Engineer: A tryptophan on a helix, flanked by isoleucines and a methionine, marks this site on a DUF2849 domain-containing protein from Paracoccaceae. The binder is a nanobody, numbered sequentially along its chain rather than by an antibody scheme.

The target: MSRKFIPGVISANDLREGHVVYMNDAGRWVLRLSDAAYLDDPVIAEMWLSIANAQTDRVVGAYLAPATLGPNGPEPAHFREAFRASGPSIEIPGS

The starting nanobody: DVQLVESGGGLVQPGGSLRLSCAASESIFSLGMMAWYRQGPGEQRELVAVITIDGLARYADSVKGRFTISRDNAKNMVYLLMSNLRPEDTAVYYCNRNKRPPWGQGTQVTVSS

This is the structural model for those sequences.
Amino acid sequence: MSRKFIPGVISANDLREGHVVYMNDAGRWVLRLSDAAYLDDPVIAEMWLSIANAQTDRVVGAYLAPATLGPNGPEPAHFREAFRASGPSIEIPGS
Amino acid sequence: DVQLVESGGGLVQPGGSLRLSCAASESIFSLGMMAWYRQGPGEQRELVAVITIDGLARYADSVKGRFTISRDNAKNMVYLLMSNLRPEDTAVYYCNRNKRPPWGQGTQVTVSS
Repeated sequence: MSRKFIPGVISANDLREGHVVYMNDAGRWVLRLSDAAYLDDPVIAEMWLSIANAQTDRVVGAYLAPATLGPNGPEPAHFREAFRASGPSIEIPGS
Repeated sequence: DVQLVESGGGLVQPGGSLRLSCAASESIFSLGMMAWYRQGPGEQRELVAVITIDGLARYADSVKGRFTISRDNAKNMVYLLMSNLRPEDTAVYYCNRNKRPPWGQGTQVTVSS
């Protein structure tokens, strides 16, 4: 009951090429986190996620990735999201 | 600087219909989603409907099946067709992009017998 909403962006992976993508304000997939729609309303975030999940022929693994709003658009809220946004192939530590 | 103008509100009986209009500046409209929000007396502003630039729409459960959001990109207009109106739909209605300031003045919808 005490779970609070954390603002973020819709992120997924391209179904065919596997790279990270983000949903922008137009409901289209873009490559840069800074171009994503910043979603700070849980109702809008849920609706945007529903739109993303309907695109099973375009993307896989859509979810609300925590983000904060910086001067040039959304920025990663956590290390995992910073790692995804940077795009390099990095092995998980200790694996 | 006002870039969003809502209109079309008024007094209507339960079961009635209204069509709201929103004139948006080209810069706001061409950037993405548009949405309708409403705020009843003493309440917080709540999402009613959202539409993408390509016309995909989603609705709050309280209005699903009764309200239709649409847009005319050539005219930079967004519409909300409200049908089968109920007293609980009484509110000031606003259009906006993802709850981002600035807000327009809104348009009052009053559903009363």

Analyst: Every structure and change in binding here is a prediction, and none is a measurement. Each design is compared with the parent sequence, meaning the best one so far.

Engineer: Take Thr52→Gln with Arg58→Trp, in CDR2. Thr52 rests on target Trp48, and Arg58 on target Met47 and Ile51. Is the variant predicted to be a weaker or stronger partner?

Analyst: Far weaker, the prediction says, with no reliable pose. The larger side chains may crowd the helix, though neither can be blamed individually.

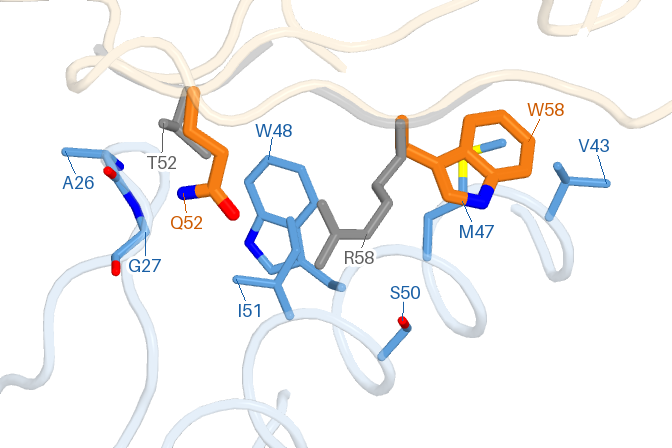
Arg58→Trp and Thr52→Gln overlaid on the parent's pose near target Met47, Trp48 and Ile51, with old side chains gray, new ones orange and target residues blue. The close-ups each come from a single predicted structure, whose polar contacts are dashed; some don't hold up in repeat predictions, and the text doesn't count them.

Engineer: Might Val50→Tyr with Arg58→Val be expected to bind more poorly? Val50, in CDR2, lies against target Met47 and Trp48, beside Arg58's patch.

Analyst: Yes, poorer binding is expected. Tyr50 adds target Ile44, Val58 adds target Ser50, and neighboring CDR2 residues gain contacts too. Those gains don't explain the decline.

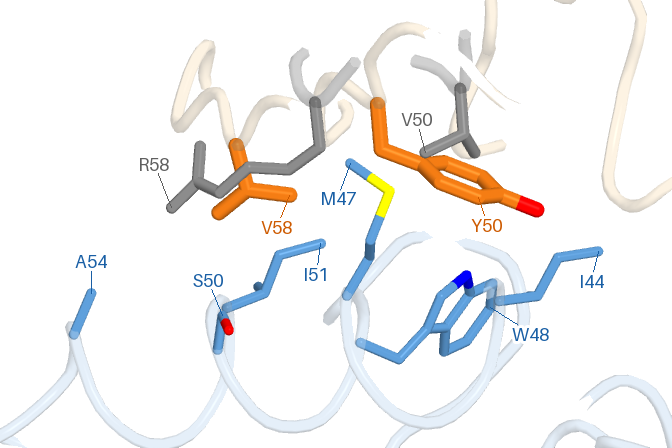
Arg58→Val and Val50→Tyr beside target Ile44, Met47, Trp48, Ser50 and Ile51.

Engineer: Arg100 in CDR3 forms a salt bridge with target Asp25. What would you expect from Arg100→Tyr?

Analyst: Expect roughly unchanged binding. Tyr100 only grazes target Asp25 and Ala36 through Tyr38, while binder Val50 picks up target Ile44 and binder Lys99 picks up target Asp40. The bridge seems dispensable, or those gains offset it.

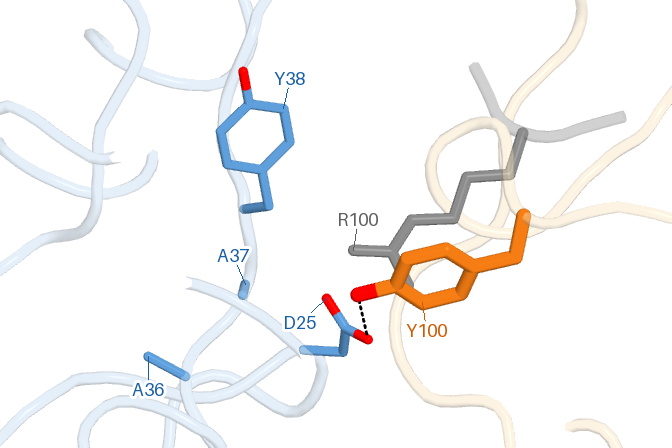
Arg100→Tyr near target Asp25, Ala36, Ala37 and Tyr38.

Engineer: Asn98, also in CDR3, hydrogen-bonds to the backbone of target Tyr38. Does Asn98→Gly compromise recognition?

Analyst: Yes, predicted recognition suffers, and the pose becomes uncertain. Glycine has no side chain to offer the target and may also loosen the loop.

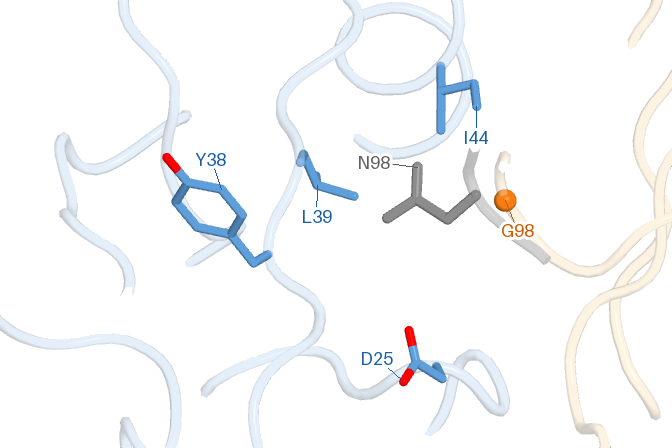
Asn98→Gly near target Asp25, Tyr38, Leu39 and Ile44.

Engineer: Classify the effect of Leu31→Pro with Arg97→Lys. Leu31 in CDR1 brushes target Asp25 and Ala26, and Arg97 in CDR3 brushes that same aspartate.

Analyst: Essentially unchanged, by prediction. Pro31 stays as marginal as leucine, Lys97 holds no lasting contact, and binder Arg100 loses its bridge. These look like peripheral positions.

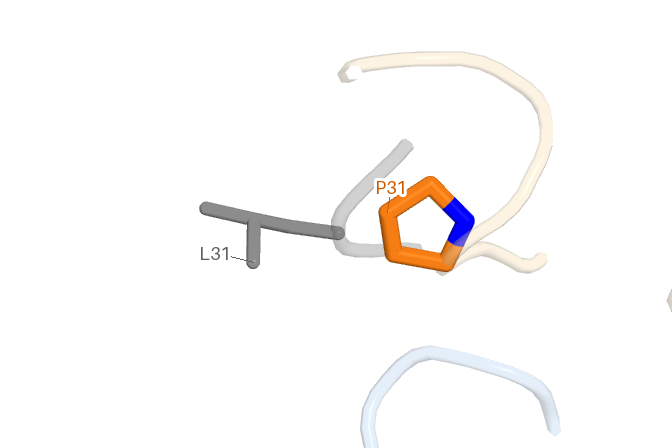
Leu31→Pro, with no target residue close enough to draw.

Engineer: Could Ile53→Arg with Lys99→Gly boost predicted binding? Ile53 in CDR2 skims target Ala26 and Arg28, while Lys99 leans on target Asp41 and pairs with its charge.

Analyst: No, it is predicted to reduce binding, and the model finds no convincing arrangement. The pair removes a salt bridge and puts a positive charge near target Arg28, so either swap could be responsible.

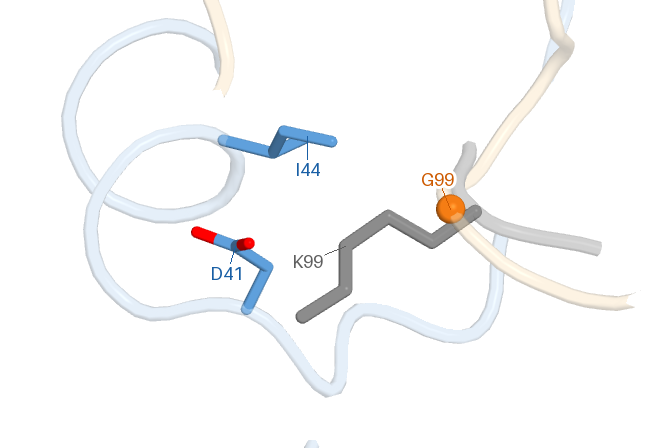
Lys99→Gly overlaid on the parent's pose near target Asp41 and Ile44.

Engineer: Is Gly32→Ala with Arg97→Lys expected to be a weaker or stronger partner? Gly32 in CDR1 just reaches target Asp25 and Ala26, and Arg97 just reaches the aspartate.

Analyst: Apparently neither, as modelled. Ala32 remains marginal, and Lys97 takes over the Asp25 bridge from binder Arg100, perhaps an even trade. Binder Ile53 also gains a backbone hydrogen bond with target Ala26 and packs on Arg28, without evident benefit.

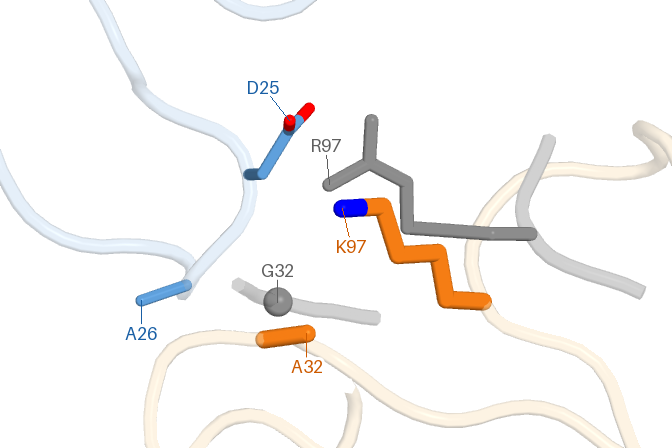
Arg97→Lys and Gly32→Ala beside target Asp25 and Ala26.

Engineer: Might Leu31→Tyr with Met33→Lys be expected to bind more poorly? Leu31 hardly meets the target, but Met33 in CDR1 covers target Trp48 and shares a backbone hydrogen bond with target Asp25.

Analyst: Yes, much poorer binding is expected, and no pose is trustworthy. Burying lysine's charge against the tryptophan is a plausible cost, although Tyr31 may contribute.

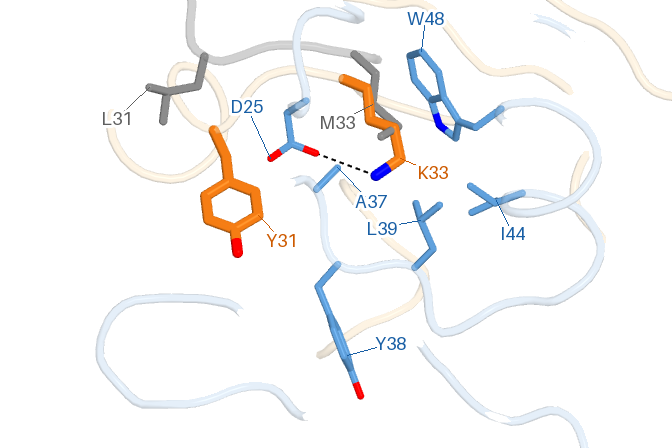
Met33→Lys and Leu31→Tyr near target Asp25, Tyr38, Ile44 and Trp48.

Engineer: What would you expect from Gly32→Leu with Asp54→Leu? Gly32 is at the edge of target Asp25 and Ala26, and Asp54 in CDR2 makes a salt bridge with target Arg28.

Analyst: Expect weaker binding, likely, with the placement unresolved. Leucine cannot pair with arginine's charge, but the effect of Leu32 is mixed in.

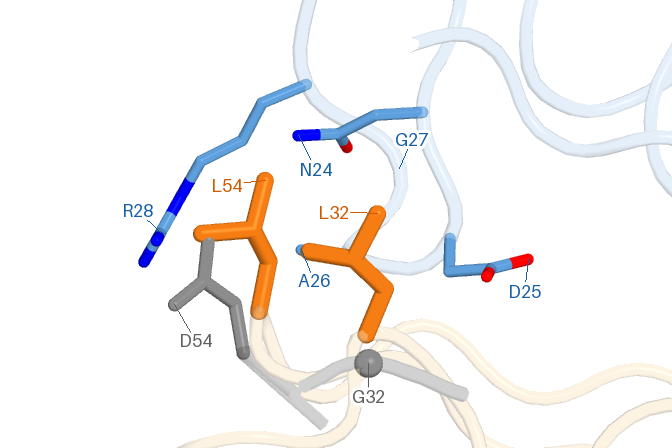
Gly32→Leu and Asp54→Leu overlaid on the parent's pose near target Asp25, Ala26 and Arg28.

Engineer: Does Asp54→Gly alone, at that same bridge to target Arg28, compromise recognition?

Analyst: Yes, in the prediction it does, again without a dependable pose. This isolates position 54 and suggests its acid matters, though glycine's flexibility could also hurt.

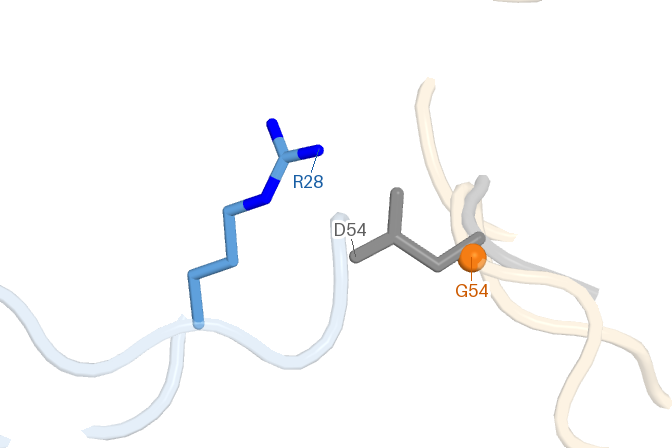
Asp54→Gly overlaid on the parent's pose near target Arg28.

Engineer: Classify Met33→Leu, at the residue that covers target Trp48 and bonds to the Asp25 backbone.

Analyst: Computed binding is about unchanged. Leu33 still covers target Trp48, adds Ala26 and Gly27, and moves its backbone bond to Ala26. Another hydrophobic side chain of similar size evidently serves, but the parent sequence keeps methionine.

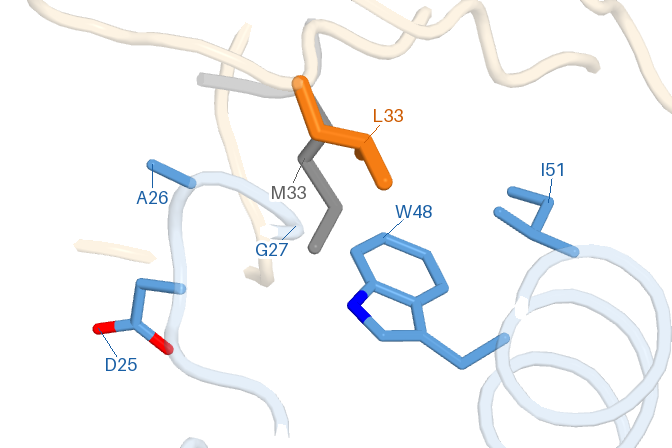
Met33→Leu, with the old binder overlaid on the new pose, near target Asp25, Ala26, Gly27 and Trp48.

Engineer: Could Phe29→Tyr with Ile53→Val boost predicted binding? Phe29 in CDR1 has no persistent contact, and Ile53 lightly meets target Ala26 and Arg28.

Analyst: Yes, it is predicted to boost binding, and both swaps enter the parent sequence. Tyr29 now grazes target Arg28, while Val53 keeps isoleucine's faint contacts. So small a difference doesn't account for the gain or show which swap supplies it.

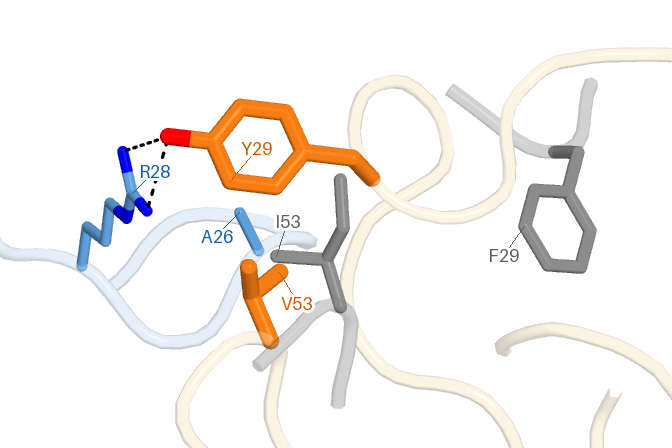
Ile53→Val and Phe29→Tyr near target Ala26 and Arg28.

Engineer: Is Asp54→Ile with Arg100→Tyr predicted to be a weaker or stronger partner? In this parent, Asp54 has no steady contact, and Arg100 bridges to target Asp25.

Analyst: Much weaker, it appears, with no credible pose predicted. Tyr100 was tolerated earlier, so suspicion falls on Ile54. Since the parent's Asp54 isn't firmly paired, its value may extend beyond the bridge, perhaps to the loop's shape.

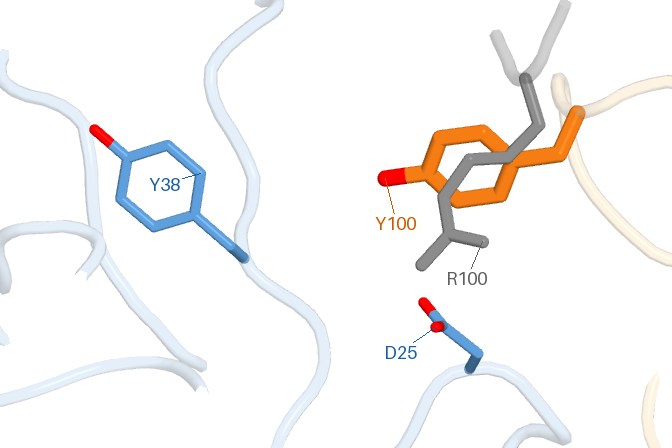
Arg100→Tyr near target Asp25 and Tyr38.

Engineer: Might Arg58→Ile with Arg100→Asn be expected to bind more poorly? Binder Arg58 now lies along target Met47, Ser50 and Ile51, hydrogen-bonding to the serine, and Arg100 pairs with target Asp25.

Analyst: Yes, poorer binding is expected. Ile58 keeps target Met47 and Ile51 but loses Ser50, and Asn100 makes no stable contact. The lost polar contacts may add up, or a branched side chain may sit badly against the helix.

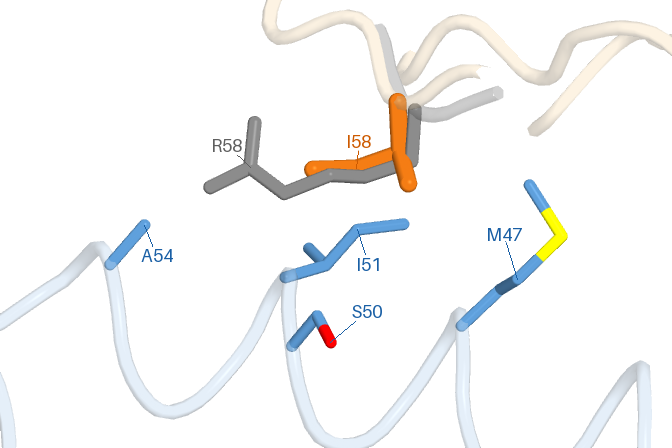
Arg58→Ile beside target Met47, Ser50, Ile51 and Ala54.

Engineer: What would you expect from Leu56→Phe with Lys99→Tyr? Leu56 in CDR2 rests on target Ile51. Lys99 bridges to target Asp40 and Asp41 and packs against Ile44.

Analyst: Expect weaker binding, probably. Phe56 extends to target Ala54, while Tyr99 retains only target Ile44. Losing the positive charge beside those acids is the likelier cause, though it isn't isolated.

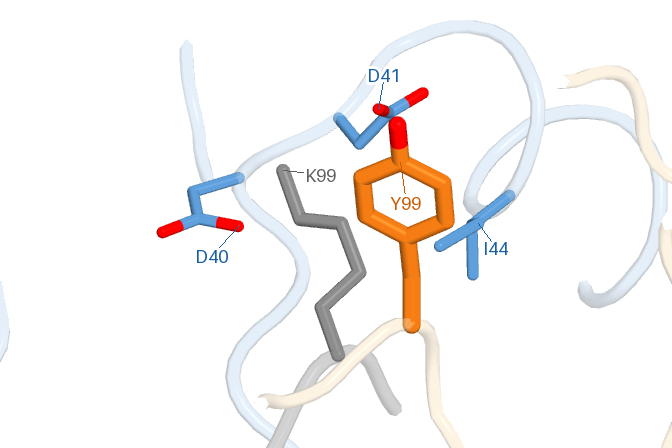
Lys99→Tyr near target Asp40, Asp41 and Ile44.

Engineer: Does Gly32→Tyr with Leu56→Trp compromise recognition? Gly32 scarcely reaches target Ala26, and Leu56 sits on target Ile51.

Analyst: No, predicted recognition improves, and both swaps join the parent sequence. Tyr32 packs on target Asp25, and Trp56 spreads across target Ile51, Ala54 and Gln55. Binder Thr52 gains target Gly27, and binder Val53 bonds to the backbone of target Ala26. The broader packing, from either ring or both, seems to outweigh losing the bridges from Lys99 to target Asp40 and Arg100 to target Asp25.

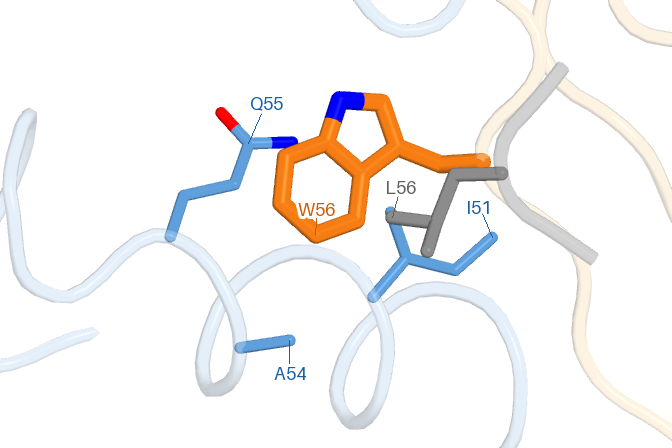
Leu56→Trp beside target Ile51, Ala54 and Gln55.

Engineer: Classify Arg58→Ala. This binder arginine lies on target Met47, Ser50 and Ile51, with hydrogen bonds to the serine's side chain and backbone.

Analyst: Predicted binding is increased, and Ala58 is carried forward. It retains target Met47 and Ile51, although the serine bonds disappear, as does the bond from binder Asn98 to target Tyr38. A small side chain may let the helix settle closer. That fits the poorer designs with Trp, Val or Ile here, though each carried a second swap.

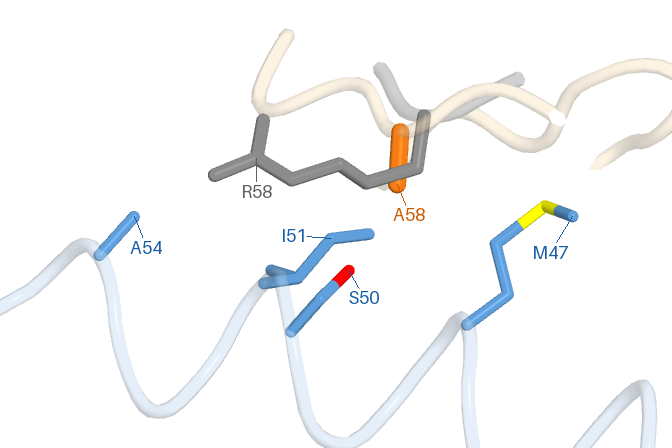
Arg58→Ala beside target Met47, Ser50, Ile51 and Ala54.

Engineer: Could Thr52→Lys with Tyr59→Val boost predicted binding? Thr52 now nestles against target Gly27 and Ile51, and Tyr59 in CDR2 brushes target Met47.

Analyst: No, it is predicted to reduce binding sharply, leaving the pose in doubt. As with glutamine earlier, a long polar side chain may not fit the space at position 52, but neither swap appears alone.

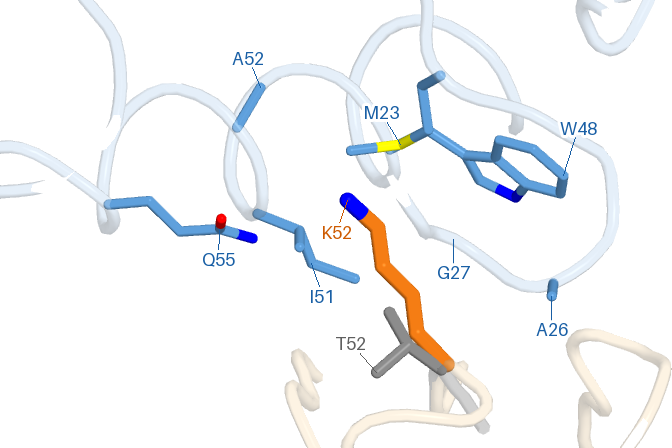
Thr52→Lys overlaid on the parent's pose near target Gly27, Trp48 and Ile51.

Engineer: Is Asp54→Glu with Tyr59→Leu expected to be a weaker or stronger partner? Asp54 again packs and pairs with target Arg28, and Tyr59 only skims target Met47.

Analyst: Apparently neither, by prediction, so the parent sequence stands. Glu54 keeps that bridge and adds another to the target's own Arg58, while Leu59 remains marginal. Retaining an acid seems sufficient, and the extra bridge brings no clear gain.

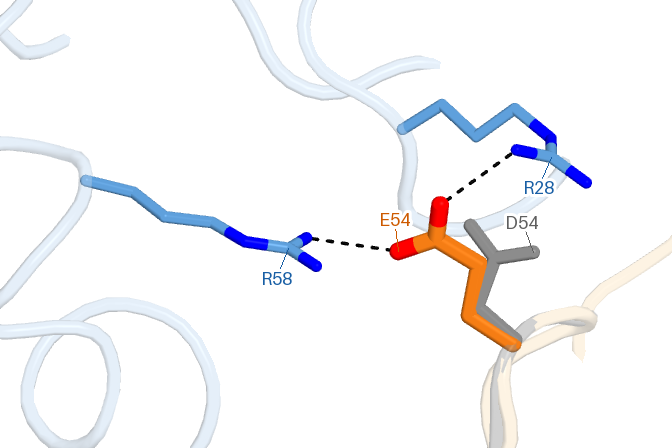
Asp54→Glu between target Arg28 and Arg58.

Engineer: Which design comes out best overall?

Analyst: The one carrying Phe29→Tyr, Gly32→Tyr, Ile53→Val, Leu56→Trp and Arg58→Ala. It is predicted to bind far better than the start, with a confidently modelled interface.

Its sequence: DVQLVESGGGLVQPGGSLRLSCAASESIYSLYMMAWYRQGPGEQRELVAVITVDGWAAYADSVKGRFTISRDNAKNMVYLLMSNLRPEDTAVYYCNRNKRPPWGQGTQVTVSS

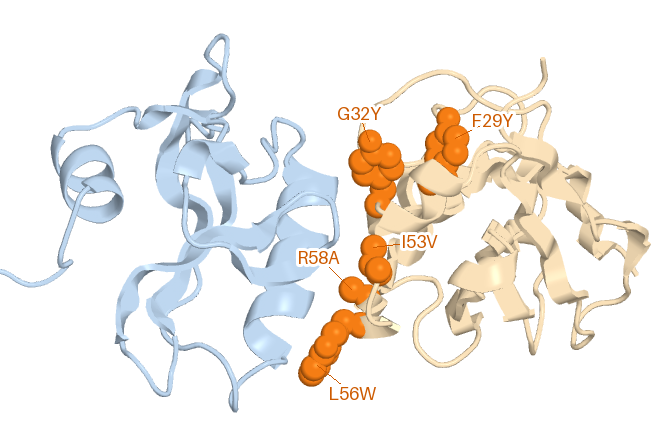
The whole final complex, with the target pale blue, the binder pale orange and side chains that differ from the start as orange spheres.

Engineer: What does this target want from a binder?

Analyst: The predictions favor hydrophobic cover for its helix, from Val43 to Ala54. On the binder, framework Leu47 covers target Val43, Ile44 and Met47, and Val50 also meets that methionine. Methionine or leucine at 33 covers target Trp48, assisted by Asn98. Around target Ile51, they favor compact Thr52, broad Trp56 and small Ala58.

Along the target's Asp25 to Arg28 stretch, they favor backbone hydrogen bonds from binder positions 33 and 53, packing from Tyr32, and an acid at 54 facing the arginine. Lys99 looks worth keeping, although it finishes packed on target Ile44 without a salt bridge. Arg100's bridge appears optional.

They disfavor glycine at binder position 98 and losing the acid at 54. Less certainly, because the swaps came in pairs, they disfavor lysine at 33, tyrosine at 50, long polar side chains at 52, arginine at 53, and bulky or branched side chains at 58.